Design review of an antibody Fv against Barrier-to-autointegration factor A

The target is Barrier-to-autointegration factor A: MSSTSQKHRDFVAEPMGEKSVQCLAGIGEALGHRLEEKGFDKAYVVLGQFLVLKKDEELFKEWLKDICSANAKQSRDCYGCLKEWCDAFL

The starting Fv, numbered sequentially along each chain, is: VH: QVQLQQSGPRLVRPSQTLSLTCAISGDSISKSEAWWSWIRQSPSRGLEWLGRTYVASRIYNYYAVSVKSRITVNPDTSRNQFTLQLNSVTPEDTALYYCARSGSGGLSPLAFYYWGQGTLVTVSS VL: QSALTQPASVSGSPGQSITISCTGTSSDVEDVYSVSWYQQHPDKAPKVLLYDDNKRPSGVSSRFSGSKSGNTASLTISGLQAEDQADYHCSSFIKGMRMVFGGGTKLTVL

Predicted starting complex, target first:
């Protein structure tokens, strides 16, 4: 599926500020709660991890699967969302 | 409650710089988490988005390809306003100019919810 | 030519329904996302009718509805009234963090 979700477009349309981790594409309520339990309650905290991993796609997707049990689609969507956001605002 | 009040000259000579100001009341340009745009309208081109600014840890600006070599949009946080500067104008820049806000308060960042009153700028000798 | 194509004019009689289309026509608008619709009466600033394809801001009549299929968004006005006579504009987000408007549609209520 090549279409981009509304959640993705909303996230990349502006600086993320204090947005919840659940604002990230691919991160719904269930994954969001698991991330929050591990201290990743804001989108910018997940961005921090993404940057520590130097935006490496496979390392980031693997970390996300490990920390919150994201499936392949959820991991791909979250990576793409952060990548595009970084291209626009970093 | 949010209001956008435009000001600036209504006649500009070719080759000069068109400068307009949009003053904001009922909202804060530095804290709103919103995009502030300039949009113009002419009979031949309809509505044309020109550019926008967002004030956060730094200032983000994006401009339409058609004008990006000539345009600057500047926020002024101390006066709670933002300006349009369009260099080297020609009669083709004659239009009704609007400022507008998108986003903030749960509103989509992709829609223009608040508009200024409009300023008709004529470019002629 | 605009990256979003709208018909130049449409007309209808009071009580009828009409639909205005907005189609992406350039490579920069491969998929039309988060389409917004604006109503503009003469000598007035545009007013948002719909955002995110089909959502209505507070105070906008339910006679206005939106849909999207593929690269075409549609605004439908049901139960046409004389005050609906106005210009209608669509807008969309495009690559490079930019916004575009369609060419506009003049609605005449006969």
């Amino acid at each position: 599926m090549s279409s981009t979700s509304q959640k993705h477009r909303d996230f990349v349309a502006e600086p993320m500020g204090e947005k919840s981790v659940q604002c990230l594409a691919g991160i719904g309520e269930a994954l969001g709660h698991r991330l929050e339990e591990k201290g990743f309650d804001k989108a910018y905290v997940v961005l921090g991890q993404f940057l520590v991993l130097k935006k490496d796609e496979e390392l980031f997707k693997e970390w996300l699967k490990d920390i919150c049990s994201a499936n392949a689609k959820q991991s791909r969507d979250c990576y793409g969302c952060l990548k595009e956001w970084c291209d626009a605002f970093l | 409650q949010v209001q956008l009040q435009q000001s600036g000259p209504r006649l500009v000579r070719p080759s000069q710089t068109l400068s307009l100001t949009c003053a904001i009341s009922g909202d804060s340009i530095s804290k709103s988490e919103a995009w502030w745009s300039w949009i113009r309208q002419s009979p031949s081109r309809g509505l044309e988005w020109l550019g926008r600014t967002y004030v956060a840890s730094r200032i983000y600006n994006y401009y339409a390809v058609s004008v990006k070599s000539r345009i600057t949009v500047n926020p002024d946080t101390s006066r709670n306003q933002f300006t349009l500067q369009l260099n080297s104008v020609t009669p083709e820049d004659t239009a009704l100019y609007y400022c507008a806000r998108s986003g903030s308060g749960g509103l989509s960042p992709l829609a223009f919810y608040y508009w200024g009153q409009g300023t008709l700028v004529t470019v002629s000798s | 030519q605009s990256a979003l194509t709208q018909p130049a004019s449409v007309s209808g009689s009071p009580g009828q329904s009409i639909t205005i289309s907005c189609t992406g026509t350039s490579s920069d608008v491969e998929d039309v996302y988060s389409v917004s619709w604006y109503q503009q009466h003469p000598d007035k600033a545009p007013k948002v009718l719909l955002y995110d394809d089909n959502k209505r801001p507070s105070g906008v009549s339910s006679r206005f509805s939106g849909s999207k299929s593929g690269n075409t968004a549609s605004l439908t006005i049901s139960g046409l009234q004389a005050e609906d006579q106005a210009d209608y504009h669509c807008s969309s987000f495009i690559k490079g963090m930019r916004m575009v408007f369609g060419g506009g549609t003049k609605l005449t209520v006969l």

Every structure and binding outcome described here comes from computation rather than experiment.

The first trial makes heavy-chain Y54N and R58M, and the predicted interaction with the target is severely undermined. In the parent sequence, heavy-chain Y54 rests against target P15, while R58 hydrogen-bonds to the backbone of the target's last residues, F89 and L90. The variant cannot be placed reliably. Losing both an aromatic face and a hydrogen-bond donor from CDR-H2 is a plausible cause, and neither swap is kept.

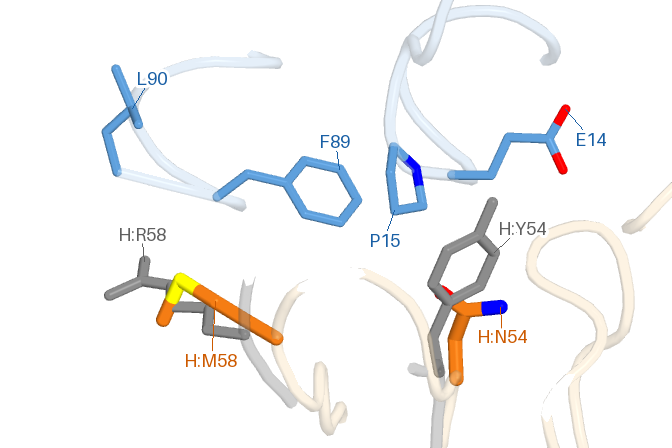
Heavy-chain Y54N and R58M near target E14, P15, F89 and L90, with old side chains gray, new ones orange and target residues blue. These views use one predicted model apiece and draw its polar contacts as dashes; a bond that most other predictions lack is treated as absent in the text.

With heavy-chain W35L and light-chain Y33Q, modelled binding deteriorates sharply. The tryptophan hydrogen-bonds to the backbone of target A13 and lies against E14 and F89. The tyrosine bonds to the backbone of target T4 and contacts T4 and R9. No dependable pose emerges, perhaps because the smaller replacements cannot supply both packing and hydrogen bonding, and the parent sequence stands.

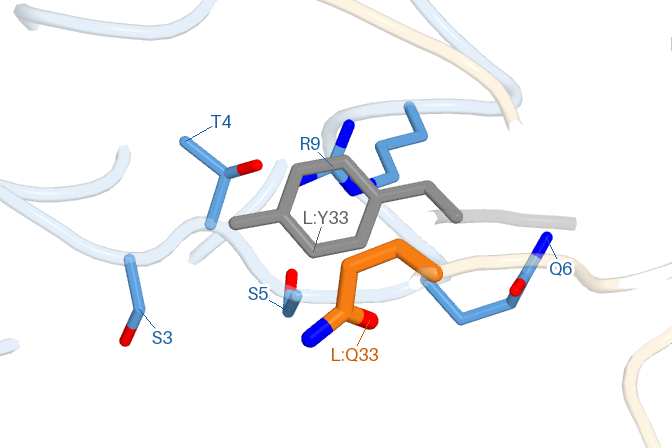
Light-chain Y33Q beside target S3, T4, S5, Q6 and R9.

Swapping in heavy-chain R58G and light-chain S34N is predicted to leave a weaker binder. Glycine removes the arginine that reaches the target's C-terminal backbone, and asparagine replaces a serine hydrogen-bonded to target Q6. The new pose is too uncertain to show which matters, and both swaps are dropped.

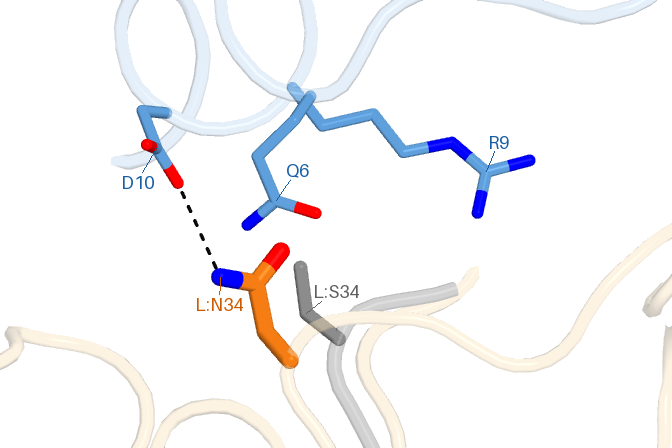
Light-chain S34N with target Q6, R9 and D10.

Heavy-chain W35M with light-chain Y33N and S34A is expected to lower affinity greatly and is discarded. These swaps remove the rings lying against target F89 and T4, along with the hydroxyl that bonds to target Q6. The new contacts are unresolved, but disturbing the hold on both ends of the target chain probably costs too much.

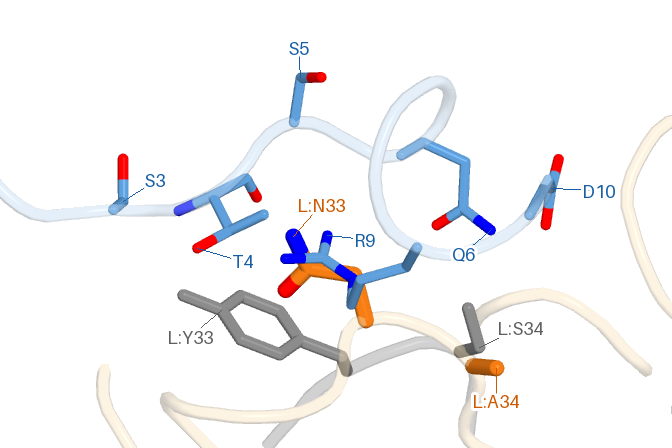
Light-chain Y33N and S34A, laid onto the parent sequence's pose, near target T4, Q6 and R9.

The combination of heavy-chain Y54F and L110W with light-chain S34R seems to hurt predicted binding badly. The original residues meet target P15, A13 and Q6, respectively. Tryptophan and arginine add considerable bulk, so crowding is possible, though there is no trustworthy pose to confirm it. The parent sequence is unchanged.

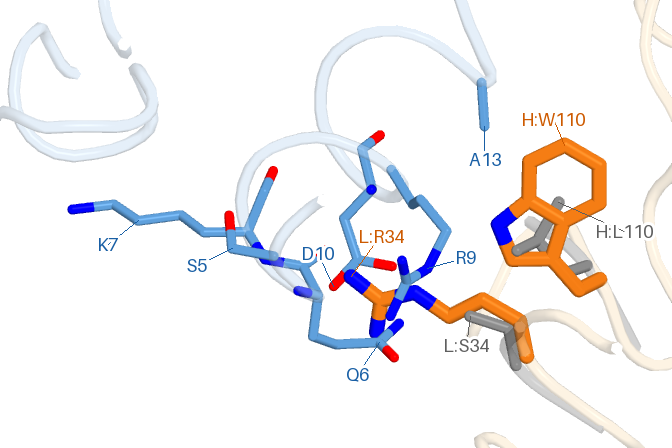
Light-chain S34R and heavy-chain L110W, laid onto the parent sequence's pose, near target Q6, R9, D10 and A13.

Once heavy-chain E33K and light-chain K95R and M97Q are made, the predicted interaction is strengthened. In CDR-L3, M97 lies against target A13, A88 and F89. Glutamine keeps the last two contacts and adds a hydrogen bond to the backbone of target V12, while light-chain D52 gains one to target Q6. Heavy-chain position 33 only grazes target E14 either way, though lysine may ease charge repulsion, and light-chain position 95 makes no lasting contact. No swap can be credited alone, and all three enter the parent sequence.

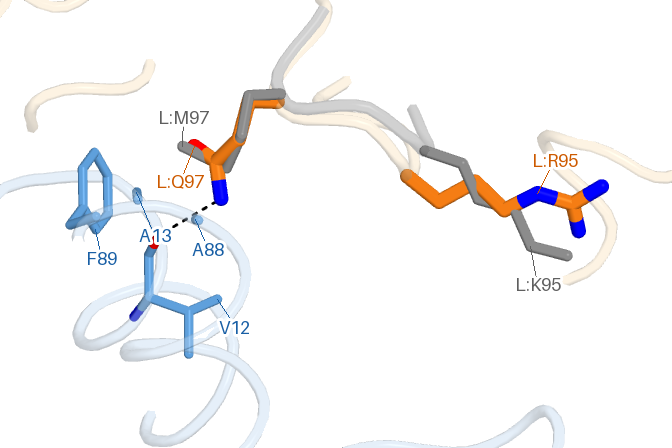
Light-chain M97Q and K95R with target V12, A13, A88 and F89.

After heavy-chain S104G and light-chain I94L, computed binding improves, and both are carried forward. These positions, in CDR-H3 and CDR-L3, have no persistent contact with the target before or after. The contacts therefore do not explain the gain, although an effect on loop shape is conceivable.

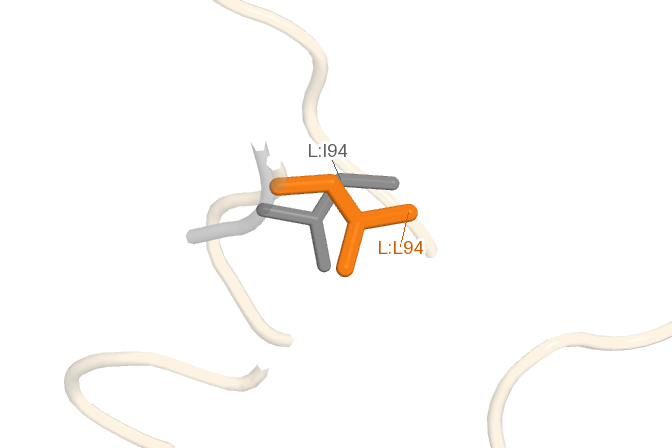
Light-chain I94L, with no target residue close enough to draw.

Introducing heavy-chain Y54W and light-chain S34G leaves a weaker binder in the prediction. Tryptophan extends the contact with target P15 to E14, while glycine gives up the hydrogen bond to target Q6 and merely brushes R9. Elsewhere, heavy-chain Y62 gains contact with target F89, light-chain Y33 bonds to target E84, and light-chain D53 forms a salt bridge with target R9. However, heavy-chain L110 leaves target A13. The losses may outweigh the additions, and the swaps are set aside.

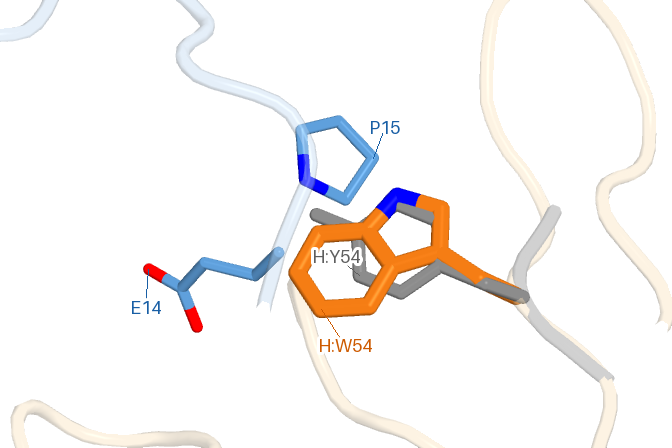
Heavy-chain Y54W beside target E14 and P15.

Heavy-chain W35L and Y60V are expected to leave affinity about intact. In the parent sequence, these aromatics both contact target F89 and hydrogen-bond to the backbone at target A13 and F89, respectively. The variant adopts a different pose, with leucine against target V52 and valine against target K54 and L59. The tie therefore does not show that the rings are dispensable at the original site, and the parent sequence stays.

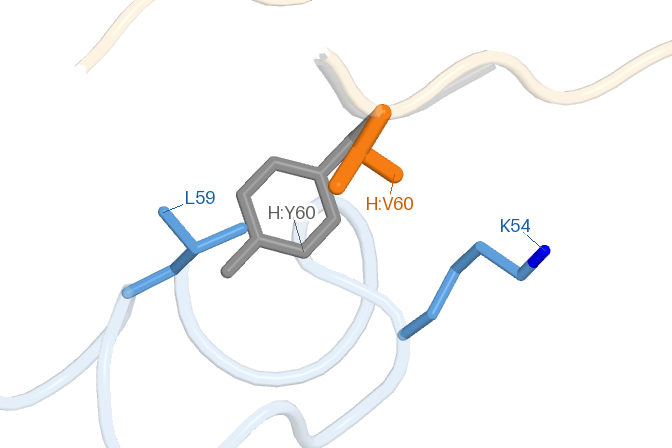
Heavy-chain Y60V near target K54 and L59, with the old binder laid onto the new pose.

Heavy-chain K33G with light-chain F93L and Q97P appears to hurt modelled binding severely. The lysine only skims target E14, but the phenylalanine sits against target A13, and the glutamine bonds to the backbone of target V12 and contacts A88. Proline cannot donate that bond and may distort CDR-L3. No reliable pose is available to check this, and the swaps are dropped.

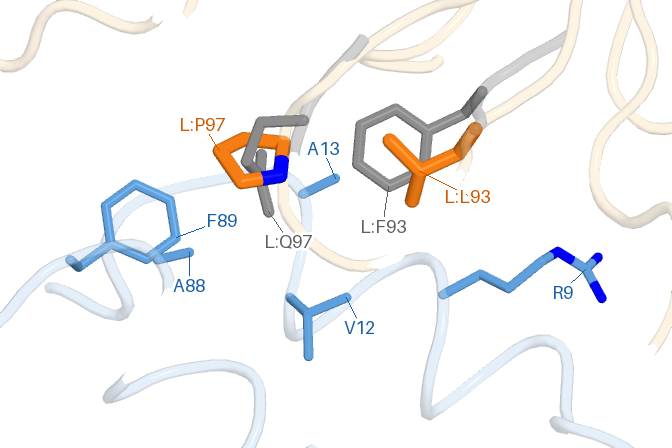
Light-chain Q97P and F93L with target R9, V12, A13, A88 and F89.

Once light-chain Y33W and Q97S are made, the computed interaction is undermined. Position 33 trades packing against target T4 for a backbone hydrogen bond to target R9, which also gains a salt bridge from light-chain D53. Serine loses the bond to target V12 and scarcely reaches A88, suggesting that it is too short to replace glutamine. Neither swap is retained.

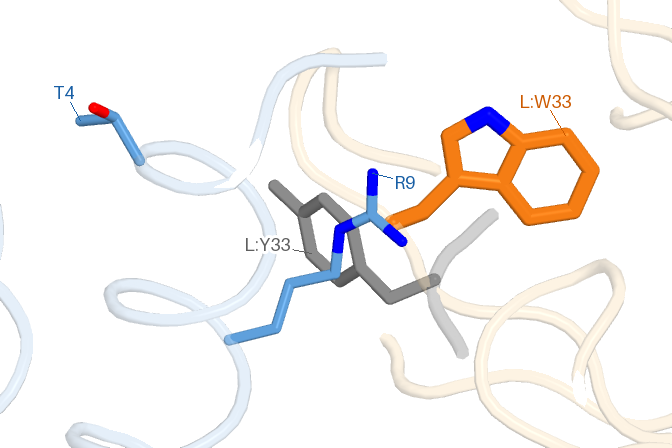
Light-chain Y33W beside target T4 and R9.

Predicted binding after heavy-chain K33G and R58K deteriorates greatly, so the parent sequence holds. By this stage both original side chains make only glancing contact, K33 with target E14 and R58 with target F89 and L90. The variant has no settled pose, and such light contacts do not account for so large a loss.

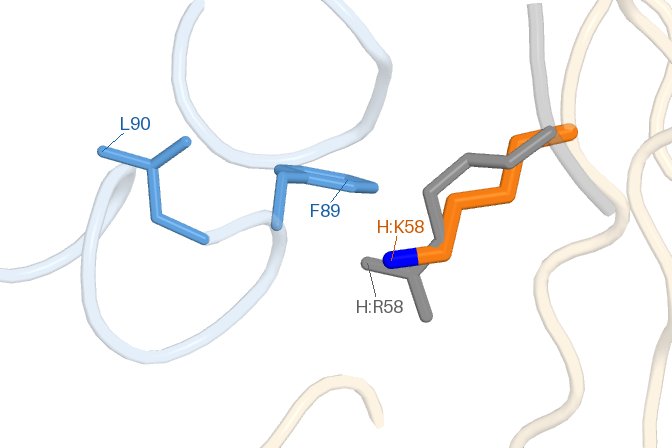
Heavy-chain R58K near target F89 and L90.

Swapping in light-chain V32Y and M99F is predicted to give a stronger binder, and both join the parent sequence. Neither old residue contacts the target steadily, nor does the phenylalanine, and the new tyrosine just grazes target R9. The clearer change is next door: light-chain Y33 leaves target T4, settles against target V12, and gains a backbone hydrogen bond to target R9 and a hydrogen bond to target E84. One or both swaps may act by repositioning CDR-L1.

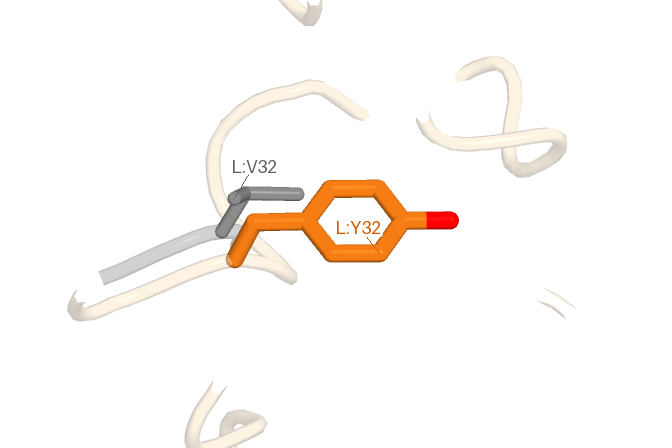
Light-chain V32Y, with no target residue near enough to be shown.

Heavy-chain Y54R with light-chain D52E and F93M is expected to lower affinity sharply and is discarded. Arginine keeps contact with target P15 and adds a salt bridge to E14. Glutamate stays against target Q6 and near the like-charged D10, and methionine still meets target A13. Heavy-chain R58 regains its bond to the backbone of target F89, but heavy-chain W35 and P109 lose contact with target E14, and light-chain Y33 loses its backbone bond to target R9. The salt bridge may come at the expense of more useful packing.

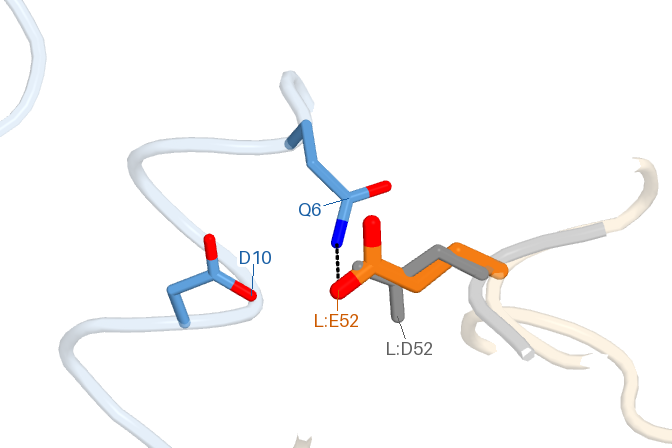
Light-chain D52E beside target Q6 and D10.

The pairing of heavy-chain L107G with light-chain Q97A seems to hurt computed binding greatly. The leucine, in CDR-H3, has no sustained contact with the target, whereas the glutamine bonds to the backbone of target V12 and rests against A88. Alanine's side chain cannot make that bond, and glycine may loosen the heavy-chain loop, but the pose is too doubtful to confirm either explanation. The parent sequence stays as it is.

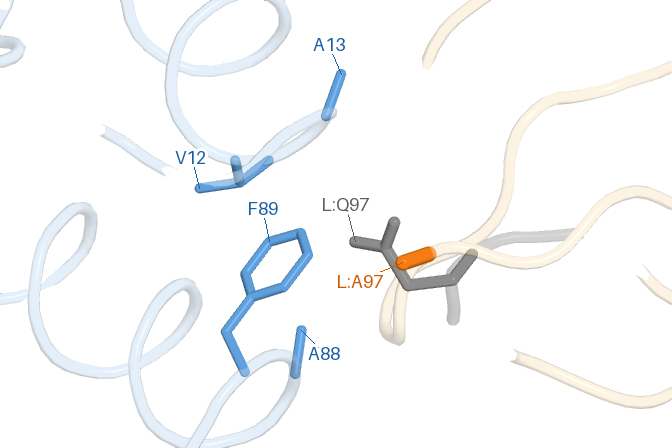
Light-chain Q97A with target V12, A13, A88 and F89.

Once heavy-chain R52N and Y54F and light-chain F93L are made, the predicted interaction is undermined. Asparagine loses the arginine's faint contact with target A13, while the new phenylalanine and leucine preserve packing against target P15 and A13. Heavy-chain Y62 and light-chain Q97 gain contact with target F89, but heavy-chain Y60 loses its bond to that residue's backbone. Light-chain Y33 also loses its backbone bond to target R9 and its packing against E84. These indirect losses may explain the result, and the swaps are not kept.

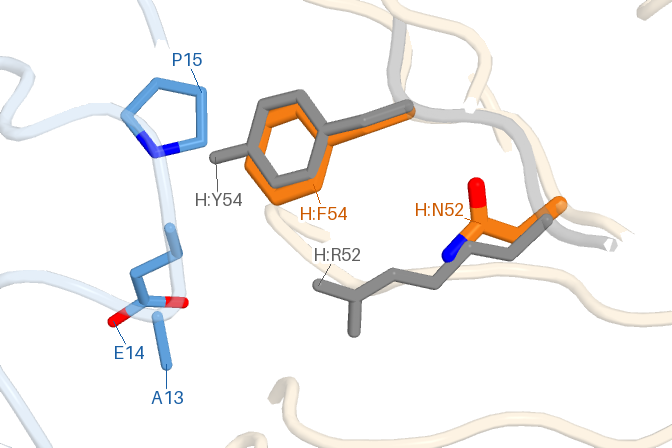
Heavy-chain Y54F and R52N with target A13, E14 and P15.

The best design carries heavy-chain E33K and S104G with light-chain V32Y, I94L, K95R, M97Q and M99F. It is predicted to bind far better than the start, with moderate confidence in the modelled interface. Its sequence is: VH: QVQLQQSGPRLVRPSQTLSLTCAISGDSISKSKAWWSWIRQSPSRGLEWLGRTYVASRIYNYYAVSVKSRITVNPDTSRNQFTLQLNSVTPEDTALYYCARSGGGGLSPLAFYYWGQGTLVTVSS VL: QSALTQPASVSGSPGQSITISCTGTSSDVEDYYSVSWYQQHPDKAPKVLLYDDNKRPSGVSSRFSGSKSGNTASLTISGLQAEDQADYHCSSFLRGQRFVFGGGTKLTVL

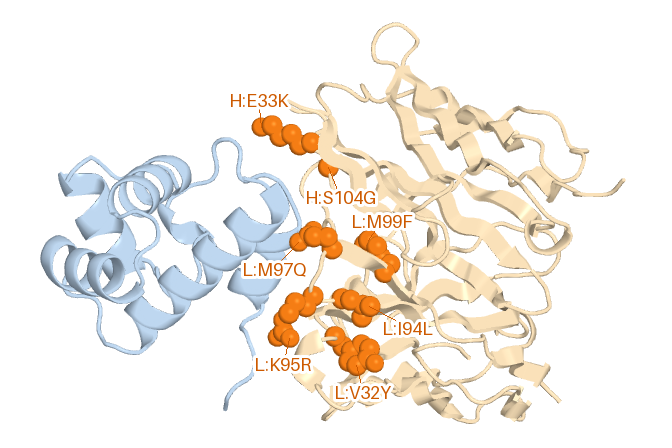
The final complex, with the target pale blue, the binder pale orange and side chains that differ from the start as orange spheres.

On this target, the predictions favor a binder that covers V12 to P15 and A88 to F89 with side chains that both pack and hydrogen-bond to the backbone. In the heavy chain, that means aromatic donors at W35, Y60 and Y62, a tyrosine at 54 against target P15, and nonpolar P109 and L110 over target A13. In the light chain, they favor F93 against target A13, a glutamine at 97 that reaches the backbone of target V12, and Y33 against target R9, V12 and E84, with light-chain E30 bonding to the backbone of target S3 and T4.

The predictions generally disfavor replacing these aromatics, shortening light-chain Q97 or exchanging it for proline, and gaining salt bridges while losing existing contacts, although every such lesson comes from combined swaps. They also favor exploring loop positions with little direct contact, since each improvement includes swaps of that kind.